Interviewer: The target is a YhcG N-terminal domain-containing protein from Cyanophyceae: MSDLFNLKDYETFLTDLKVRIRSAQVRAALAVNRELVLLYWQIGRDILTRQQQQGWGAKVIQTLSKDLKQEFPEMKGFSRSNLLYMRAFAQAFPDEAIVQATLGQITWYHNIALLDKLKSNEERLWYARQTVEHGWSRNVLVYQVESDLYRRMGGAITNFDRALPPPQSDLANQLLKDPYHLDFLDG

The starting minibinder is: SLSPAHKAFLRSLQKQFPKFFTEELLEAAKNPEEFAKALQNLAKDPEFQKATEEDKDFDVVREFRRKLPAEEDDEVQGFIEFVSKILFGD

Here is the predicted structure of the unmutated complex.
């Protein structure tokens, strides 16, 4: 006769509890990620608008980088290059809803890879959805783009519409350990 | 010594900015300390600062990364970040 609990039942309970704790952590990291990606998109929109309406040039972006680094010295996102990526991101994706629903579910580093490796928004959004579905790391995403998976599958939309990447996936790990998130939350 | 991918990156910058990415600078890249000093001197050059005001360096880097094979991406990314940090304050 066992004591007050069965050791096998306890191990099952502990395993299930660990999964629930991990999933809660991933949901929290994803919420932070969405807010960060949206902030970067909004900064990019503001830069684009002012370049069109007020004649802002590249010199202004370098000045903005210096001023933002002075005001938020603990945030890593305000290099000149990253501000230029924010502009490119906002130019590529003018619809905020697409950013919130799809691109906010992958890290900023994944989004930079999409901007660098692809020219077509159709392909970028397709690969973003594949990344969430399969839990791809940034490096796996780049390998799949290089293999031209989009063309080989004919742009087929998968049946998975995940709100949360697999909790034990490489993407989940990268969301949990994203250096942009840690600096962003200081406050 | 430089990997072929590191050399290809510097050649991409040289093609766009031949005045500043001279053969002498590329030769200095074989020695990390000498290279860092050469890049720091270039970063302070007012003519270089003016030549890069229009995001031309950013466009060159993005086009190079677009063509970069996936297996070399992590290796070259560290080198690109090193050069960009010294030259542009990234």
């Amino acid at each position: 006769m066992s004591d007050l609990f069965n050791l096998k039942d306890y191990e099952t309970f502990l395993t299930d509890l660990k999964v629930r704790i991990r999933s809660a952590q991933v949901r929290a990291a994803l919420a932070v990620n969405r807010e960060l990606v949206l902030l970067y998109w909004q900064i990019g929109r503001d830069i684009l608008t002012r370049q069109q309406q007020q004649g802002w040039g590249a010199k202004v972006i370098q000045t903005l980088s210096k001023d933002l680094k002075q005001e938020f010295p603990e945030m890593k996102g305000f290099s000149r290059s990253n501000l230029l990526y924010m502009r490119a991101f906002a130019q590529a994706f003018p619809d905020e809803a697409i950013v919130q629903a799809t691109l906010g579910q992958i890290t900023w580093y994944h989004n930079i890879a999409l901007l660098d490796k692809l020219k077509s928004n159709e392909e970028r959004l397709w690969y973003a959805r594949q990344t969430v579905e399969h839990g791809w790391s940034r490096n796996v995403l780049v390998y799949q783009v290089e293999s031209d998976l989009y063309r080989r599958m004919g742009g087929a939309i998968t049946n998975f519409d995940r709100a949360l990447p697999p909790p034990q996936s490489d993407l989940a790990n990268q969301l949990l350990k994203d250096p942009y998130h840690l600096d962003f939350l200081d406050g | 010594s430089l990997s072929p991918a590191h050399k290809a990156f510097l050649r991409s910058l040289q093609k766009q900015f031949p005045k500043f990415f001279t053969e002498e600078l590329l030769e200095a890249a074989k020695n990390p300390e000498e290279f860092a000093k050469a890049l720091q001197n270039l970063a302070k050059d007012p003519e270089f600062q003016k030549a890069t005001e229009e995001d031309k360096d950013f466009d060159v880097v993005r086009e190079f990364r677009r063509k970069l094979p996936a297996e070399e991406d992590d290796e070259v990314q560290g080198f690109i970040e090193f050069v960009s940090k010294i030259l542009f304050g990234d």

Designer: Every structure and outcome here is a computed prediction, plausible but never measured.

Interviewer: Does R62Q render the binder less effective at binding the target?

Designer: No; it is predicted to be about equally effective, so the parent, the best design so far, stays. Binder Arg62 rests against target Tyr85, hydrogen-bonds to the Leu115 backbone and forms a salt bridge with Asp116, but lies near the positive Arg124. Glutamine keeps only the contact with Asp116, as a hydrogen bond. Relief from repulsion may offset the losses.

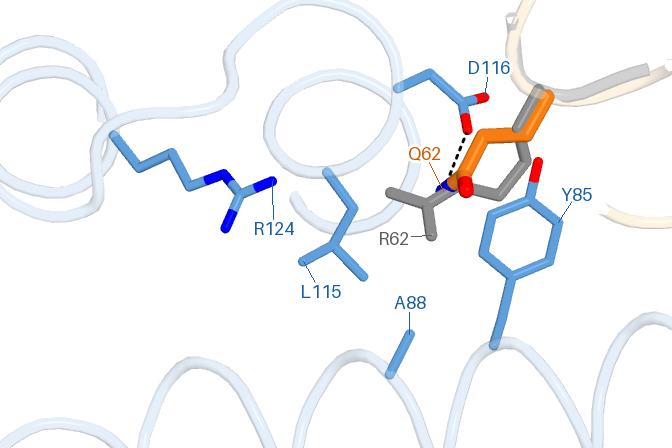
R62Q, with the old side chain gray, the new one orange, and target Tyr85, Ala88, Leu115, Asp116 and Arg124 blue. These views use one predicted model apiece and draw its polar contacts as dashes; the description keeps to bonds found in a majority of the models.

Interviewer: Describe the change in predicted affinity resulting from D55Y.

Designer: Predicted affinity falls sharply. Asp55, in binder helix 5, pairs with target Arg80 and Arg87 and touches Ala58 and Leu84. With tyrosine, the binder has no reliable placement, probably because a bulky neutral ring cannot replace a small acid beside those arginines.

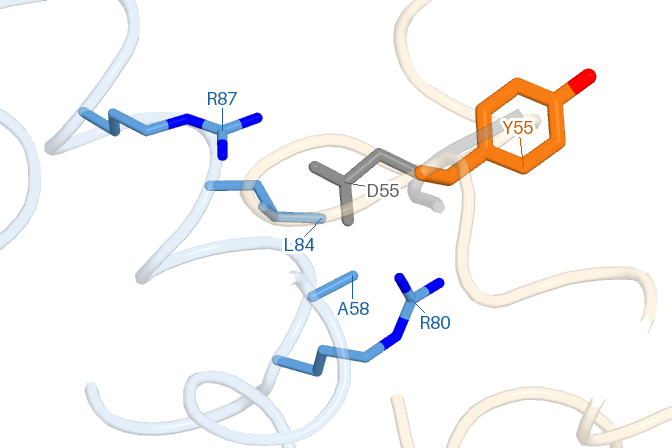
D55Y overlaid on the parent's pose, with target Ala58, Arg80, Leu84 and Arg87.

Interviewer: Would L68F make the binder better?

Designer: Probably not; it looks far worse. Leu68, in a binder loop, hydrogen-bonds through its backbone to target Lys117, and the candidate no longer docks convincingly. Phenylalanine has the same backbone atoms, so that contact alone doesn't explain the loss.

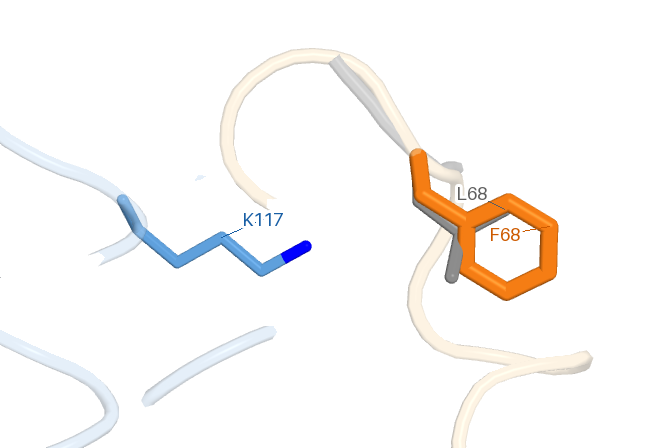
L68F beside target Lys117.

Interviewer: Briefly: F58I with E71W, and binding?

Designer: They are predicted to impair it badly, leaving the pose uncertain. Binder Phe58 lies against target Leu84 and Tyr85, while binder Glu71, in helix 6, has no lasting contact. Lost aromatic packing is a plausible cause, but this candidate can't separate the edits.

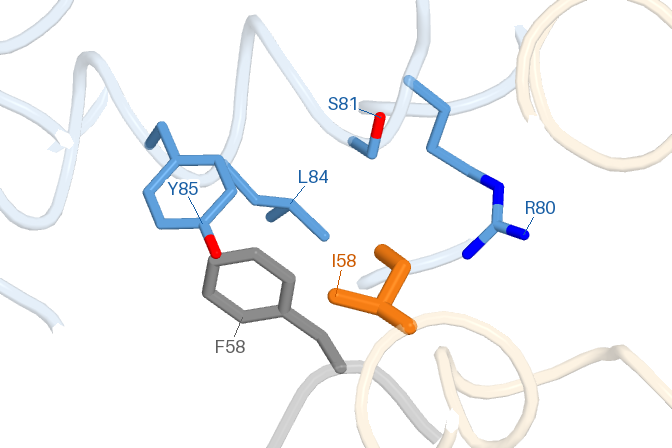
F58I with target Arg80, Ser81, Leu84 and Tyr85.

Interviewer: How would R62A change the binder's engagement with the target?

Designer: It greatly weakens predicted engagement, and no clear binding mode remains. Alanine cannot hydrogen-bond to target Asp116 as the arginine and glutamine side chains can. That suggests this position needs a hydrogen-bond donor with some reach, even if uncharged.

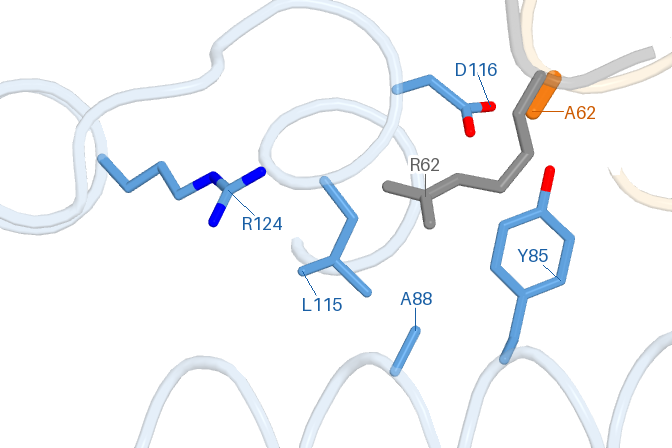
R62A with target Tyr85, Leu115, Asp116 and Arg124.

Interviewer: Would you expect R66W to help this binder engage the target?

Designer: No, I expect it to hinder engagement severely. Arg66, in binder helix 5, lies along target Asp116, Lys117 and Lys119. Tryptophan removes a like charge near Lys119, yet the complex becomes ill-defined. This charged surface may suit a flexible polar chain better than a rigid ring.

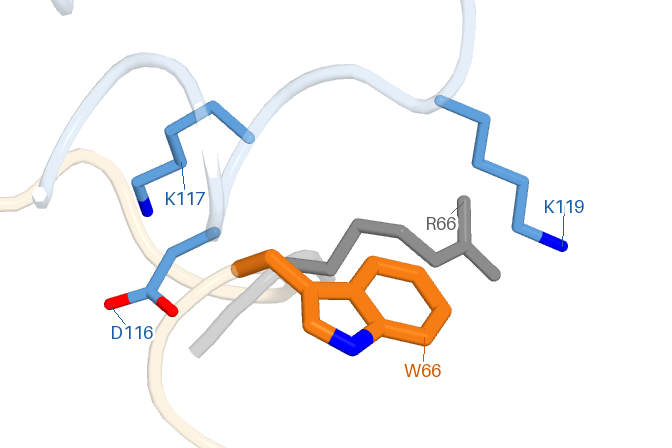
R66W overlaid on the parent's pose, with target Asp116, Lys117 and Lys119.

Interviewer: Does T52I make the binder less effective?

Designer: Yes, less effective in the prediction, with its placement in doubt. Thr52, in binder helix 4, makes no consistent contact with the target in the parent, so the contacts offer no explanation.

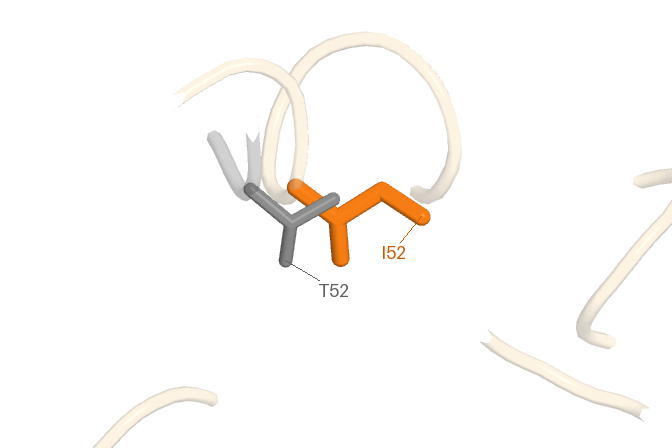
T52I, with no target residue near enough to draw.

Interviewer: Describe the change in predicted affinity from E54L with F58R.

Designer: Predicted affinity falls steeply, and the docking is unreliable. The binder's loop residue Glu54 only grazes target Ala58, whereas binder Phe58 covers target Leu84 and Tyr85. Putting a charge on that hydrophobic patch could be costly, though either edit might contribute.

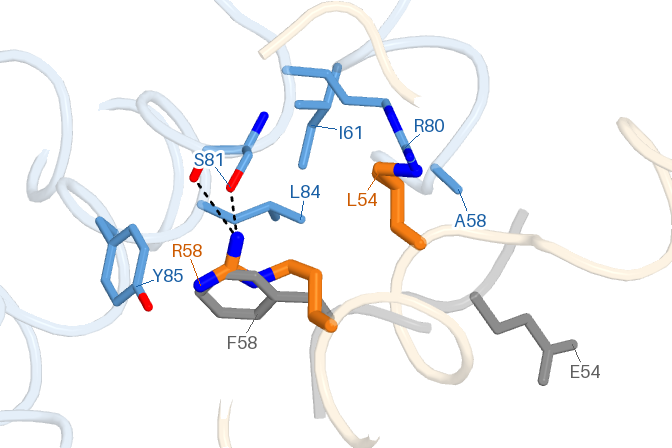
E54L and F58R with target Ala58, Ile61, Leu84 and Tyr85.

Interviewer: Would Q77D make the binder better?

Designer: Probably, yes, and this candidate becomes the parent. Neither glutamine nor aspartate at this helix 6 position touches the target steadily. Elsewhere, the backbone of binder Phe88 gains a hydrogen bond to target Gln62, and binder Asp90 settles against target Arg80. Binder Ala70 loses its packing with target Glu146, and binder Asp74 its hydrogen bond to target Asn139. Longer-range attraction to target Arg138 might help, but no direct contact explains the gain.

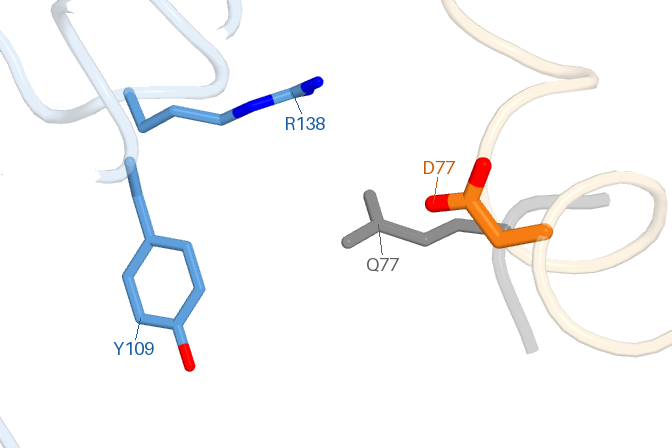
Q77D with target Tyr109 and Arg138.

Interviewer: Briefly: F58S and binding?

Designer: It greatly impairs predicted binding, with no trustworthy pose left. Small, polar serine cannot cover target Leu84 and Tyr85 as phenylalanine does. Because this edit comes alone, it points directly to the importance of binder Phe58.

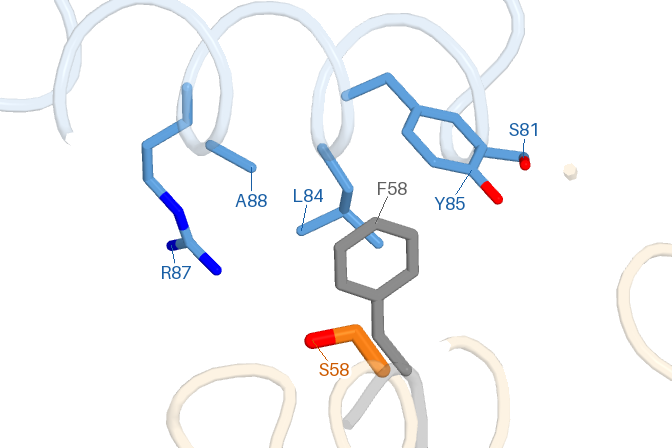
F58S with target Ser81, Leu84, Tyr85, Arg87 and Ala88.

Interviewer: How would A70K change engagement with the target?

Designer: It weakens modelled engagement. Ala70, in binder helix 6, nestles against target Val142 and Tyr143. Lysine keeps Val142 and gains hydrogen bonds to target Asn139 and, through its backbone, Glu146. But it loses Tyr143 and brings positive charge near target Arg138, which seems to outweigh the new bonds.

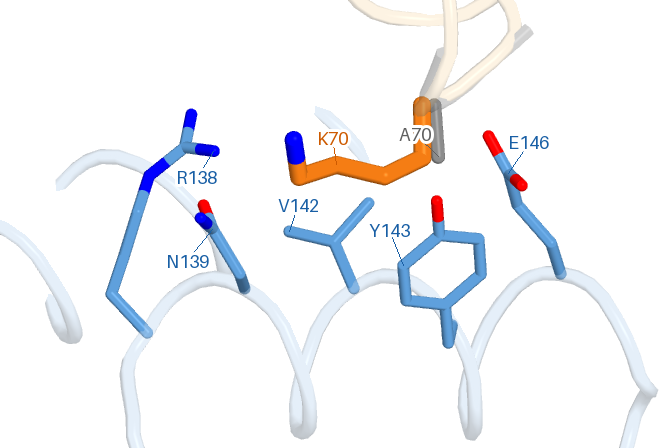
A70K with target Arg138, Asn139, Val142, Tyr143 and Glu146.

Interviewer: Would you expect S84E to help the binder engage?

Designer: Yes, it is expected to help, and it joins Q77D in the parent. Ser84, in binder helix 6, has no stable partner, while the longer glutamate hydrogen-bonds to target Ser81. Its negative charge may also suit a stretch that includes target Arg80.

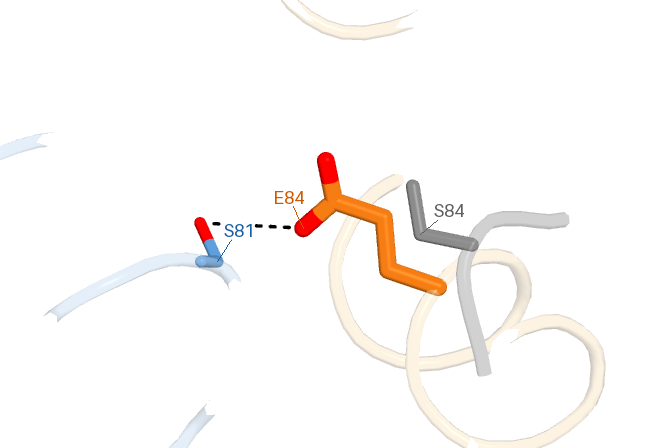
S84E beside target Ser81.

Interviewer: Does E54L alone render the binder less effective?

Designer: No; predicted binding is about the same, and the edit is not kept. Binder Glu54 rests on target Ala58 in this parent, and leucine merely brushes it. This suggests F58R drove the earlier paired loss, although the parent has since changed.

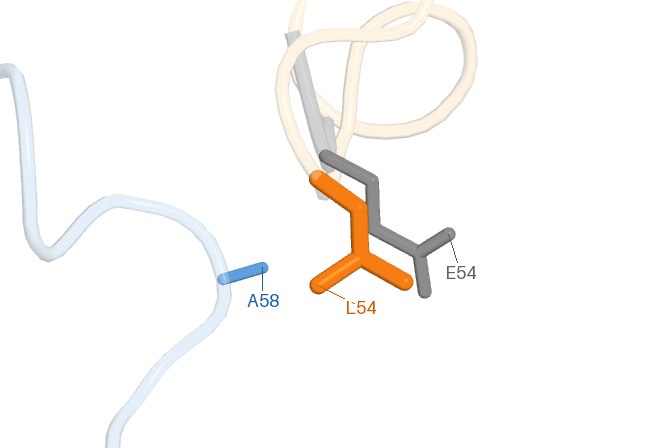
E54L beside target Ala58.

Interviewer: Describe the change in predicted affinity resulting from E84K.

Designer: Predicted affinity falls a long way. Lysine still hydrogen-bonds to target Ser81, so that bond alone can't explain glutamate's advantage. Elsewhere, binder Ala70 and Asp90 gain packing, while binder Arg62 loses some against target Leu115. Charge is the likelier cause: negative glutamate beats neutral serine, and positive lysine fares badly.

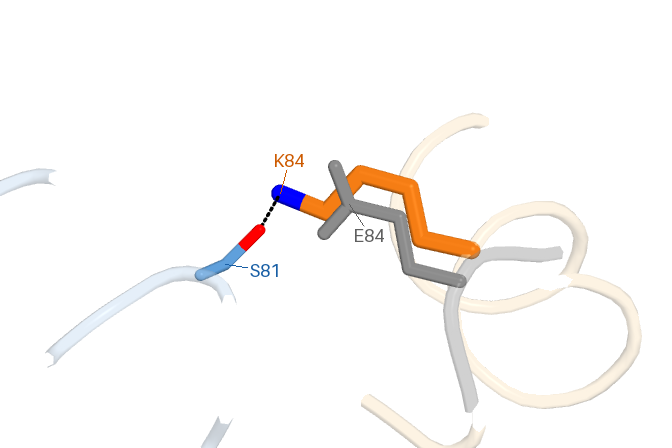
E84K beside target Ser81.

Interviewer: Would F58L with F88L make the binder better?

Designer: Probably not; it looks much worse and finds no convincing position. In the parent, binder Phe58 meets target Leu84 and Tyr85, and Phe88, in binder helix 6, leans on target Arg80. Leucine is hydrophobic but lacks a broad, flat face, which could matter at either site.

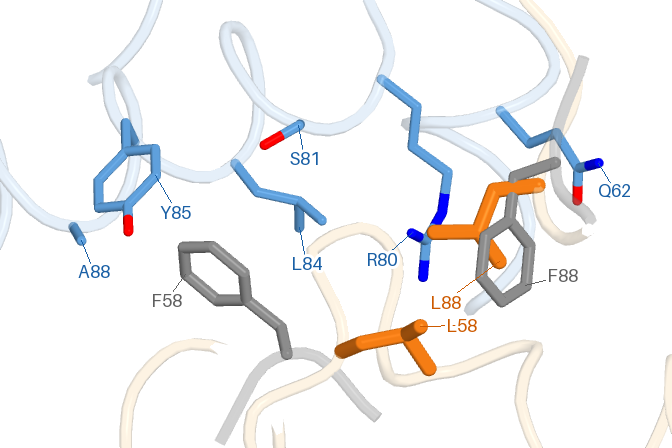
F58L and F88L overlaid on the parent's pose, with target Gln62, Arg80, Leu84 and Tyr85.

Interviewer: Briefly: S12K with D57W, and binding?

Designer: They improve predicted binding, and both are carried forward. Position 12, in binder helix 1, has no regular target contact before or after. Asp57, in binder helix 5, forms a salt bridge with target Arg80, which tryptophan only skims. Meanwhile, the backbone of binder Thr52 gains a hydrogen bond to that arginine, and binder Glu54 bonds to target Gln51 and touches Ile61. Binder Asp55 lets go of target Arg80 and Leu84. This rearrangement may underlie the gain, but neither edit can be credited alone.

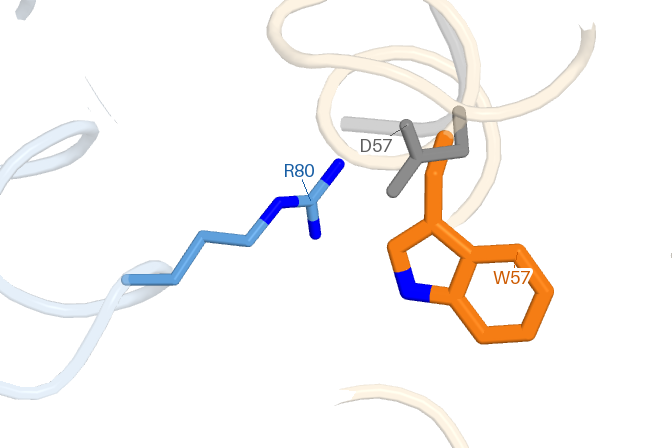
D57W beside target Arg80.

Interviewer: How would R62E change the binder's engagement?

Designer: It weakens predicted engagement drastically. Arginine's contacts with target Tyr85, Leu115 and Asp116 give way to an unresolved pose. Glutamate is about the size of the tolerated glutamine, but it lacks the hydrogen-bond donor and probably repels Asp116.

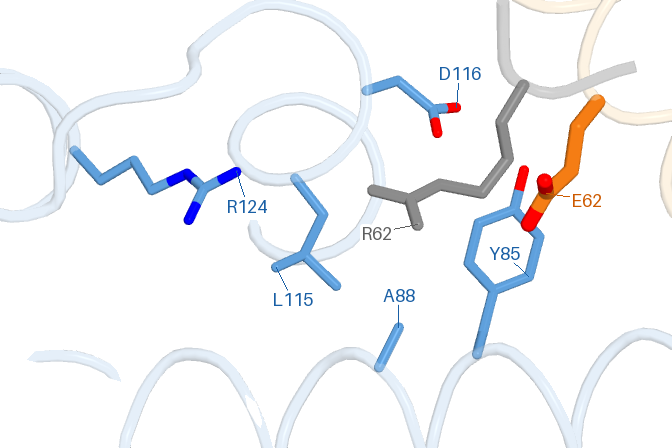
R62E with target Tyr85, Leu115, Asp116 and Arg124.

Interviewer: Would you expect V61L with D73E to help?

Designer: No, predicted engagement seems about unchanged, so the parent stays. At binder position 61, in helix 5, leucine lightly touches target Ser81 and Tyr85, where valine has no firm contact. Binder Asp73 forms salt bridges with target Lys117 and Arg138; glutamate keeps the former and only rests against the latter. Binder Asp74 picks up the bridge to Arg138 and binder Glu84 bonds to target Ser81, while binder Asp90 loses contacts, so the changes may cancel.

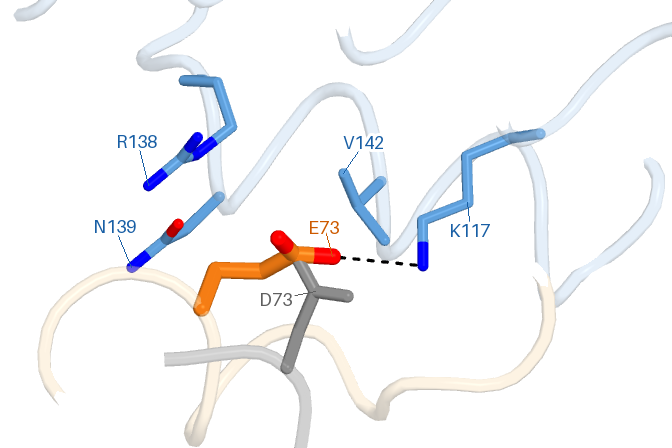
D73E with target Lys117, Arg138, Asn139 and Val142.

Interviewer: Which design is best overall?

Designer: The one carrying S12K, D57W, Q77D and S84E. It is predicted to be far better than the start, with a confidently modelled interface: SLSPAHKAFLRKLQKQFPKFFTEELLEAAKNPEEFAKALQNLAKDPEFQKATEEDKWFDVVREFRRKLPAEEDDEVDGFIEFVEKILFGD

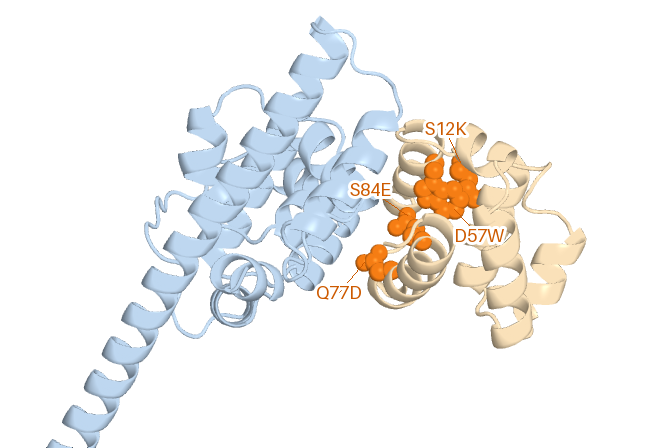
The final complex, with the target pale blue, the binder pale orange and the side chains that differ from the start as orange spheres.

Interviewer: What does this target want from a binder?

Designer: The predictions favor an interface built on binder helix 5: phenylalanine at 58 against target Leu84, Tyr85 and Ala88, aspartate at 55 facing target Arg87, a long hydrogen-bond donor at 62 for target Asp116, and arginine at 66 alongside it. Beyond that helix, they favor leucine at binder position 68, a small alanine at 70 against target Val142 and Tyr143, and an acid at 73 near target Lys117 and Arg138. Acids are also preferred at binder positions 77 and 84, although neither holds a steady contact in the final model.

They disfavor removing the ring at binder position 58, alanine or glutamate at 62, lysine at 70 or 84, and bulky aromatics at 55, 66 or 68. Isoleucine at 52 also looks worse, for reasons the contacts leave open.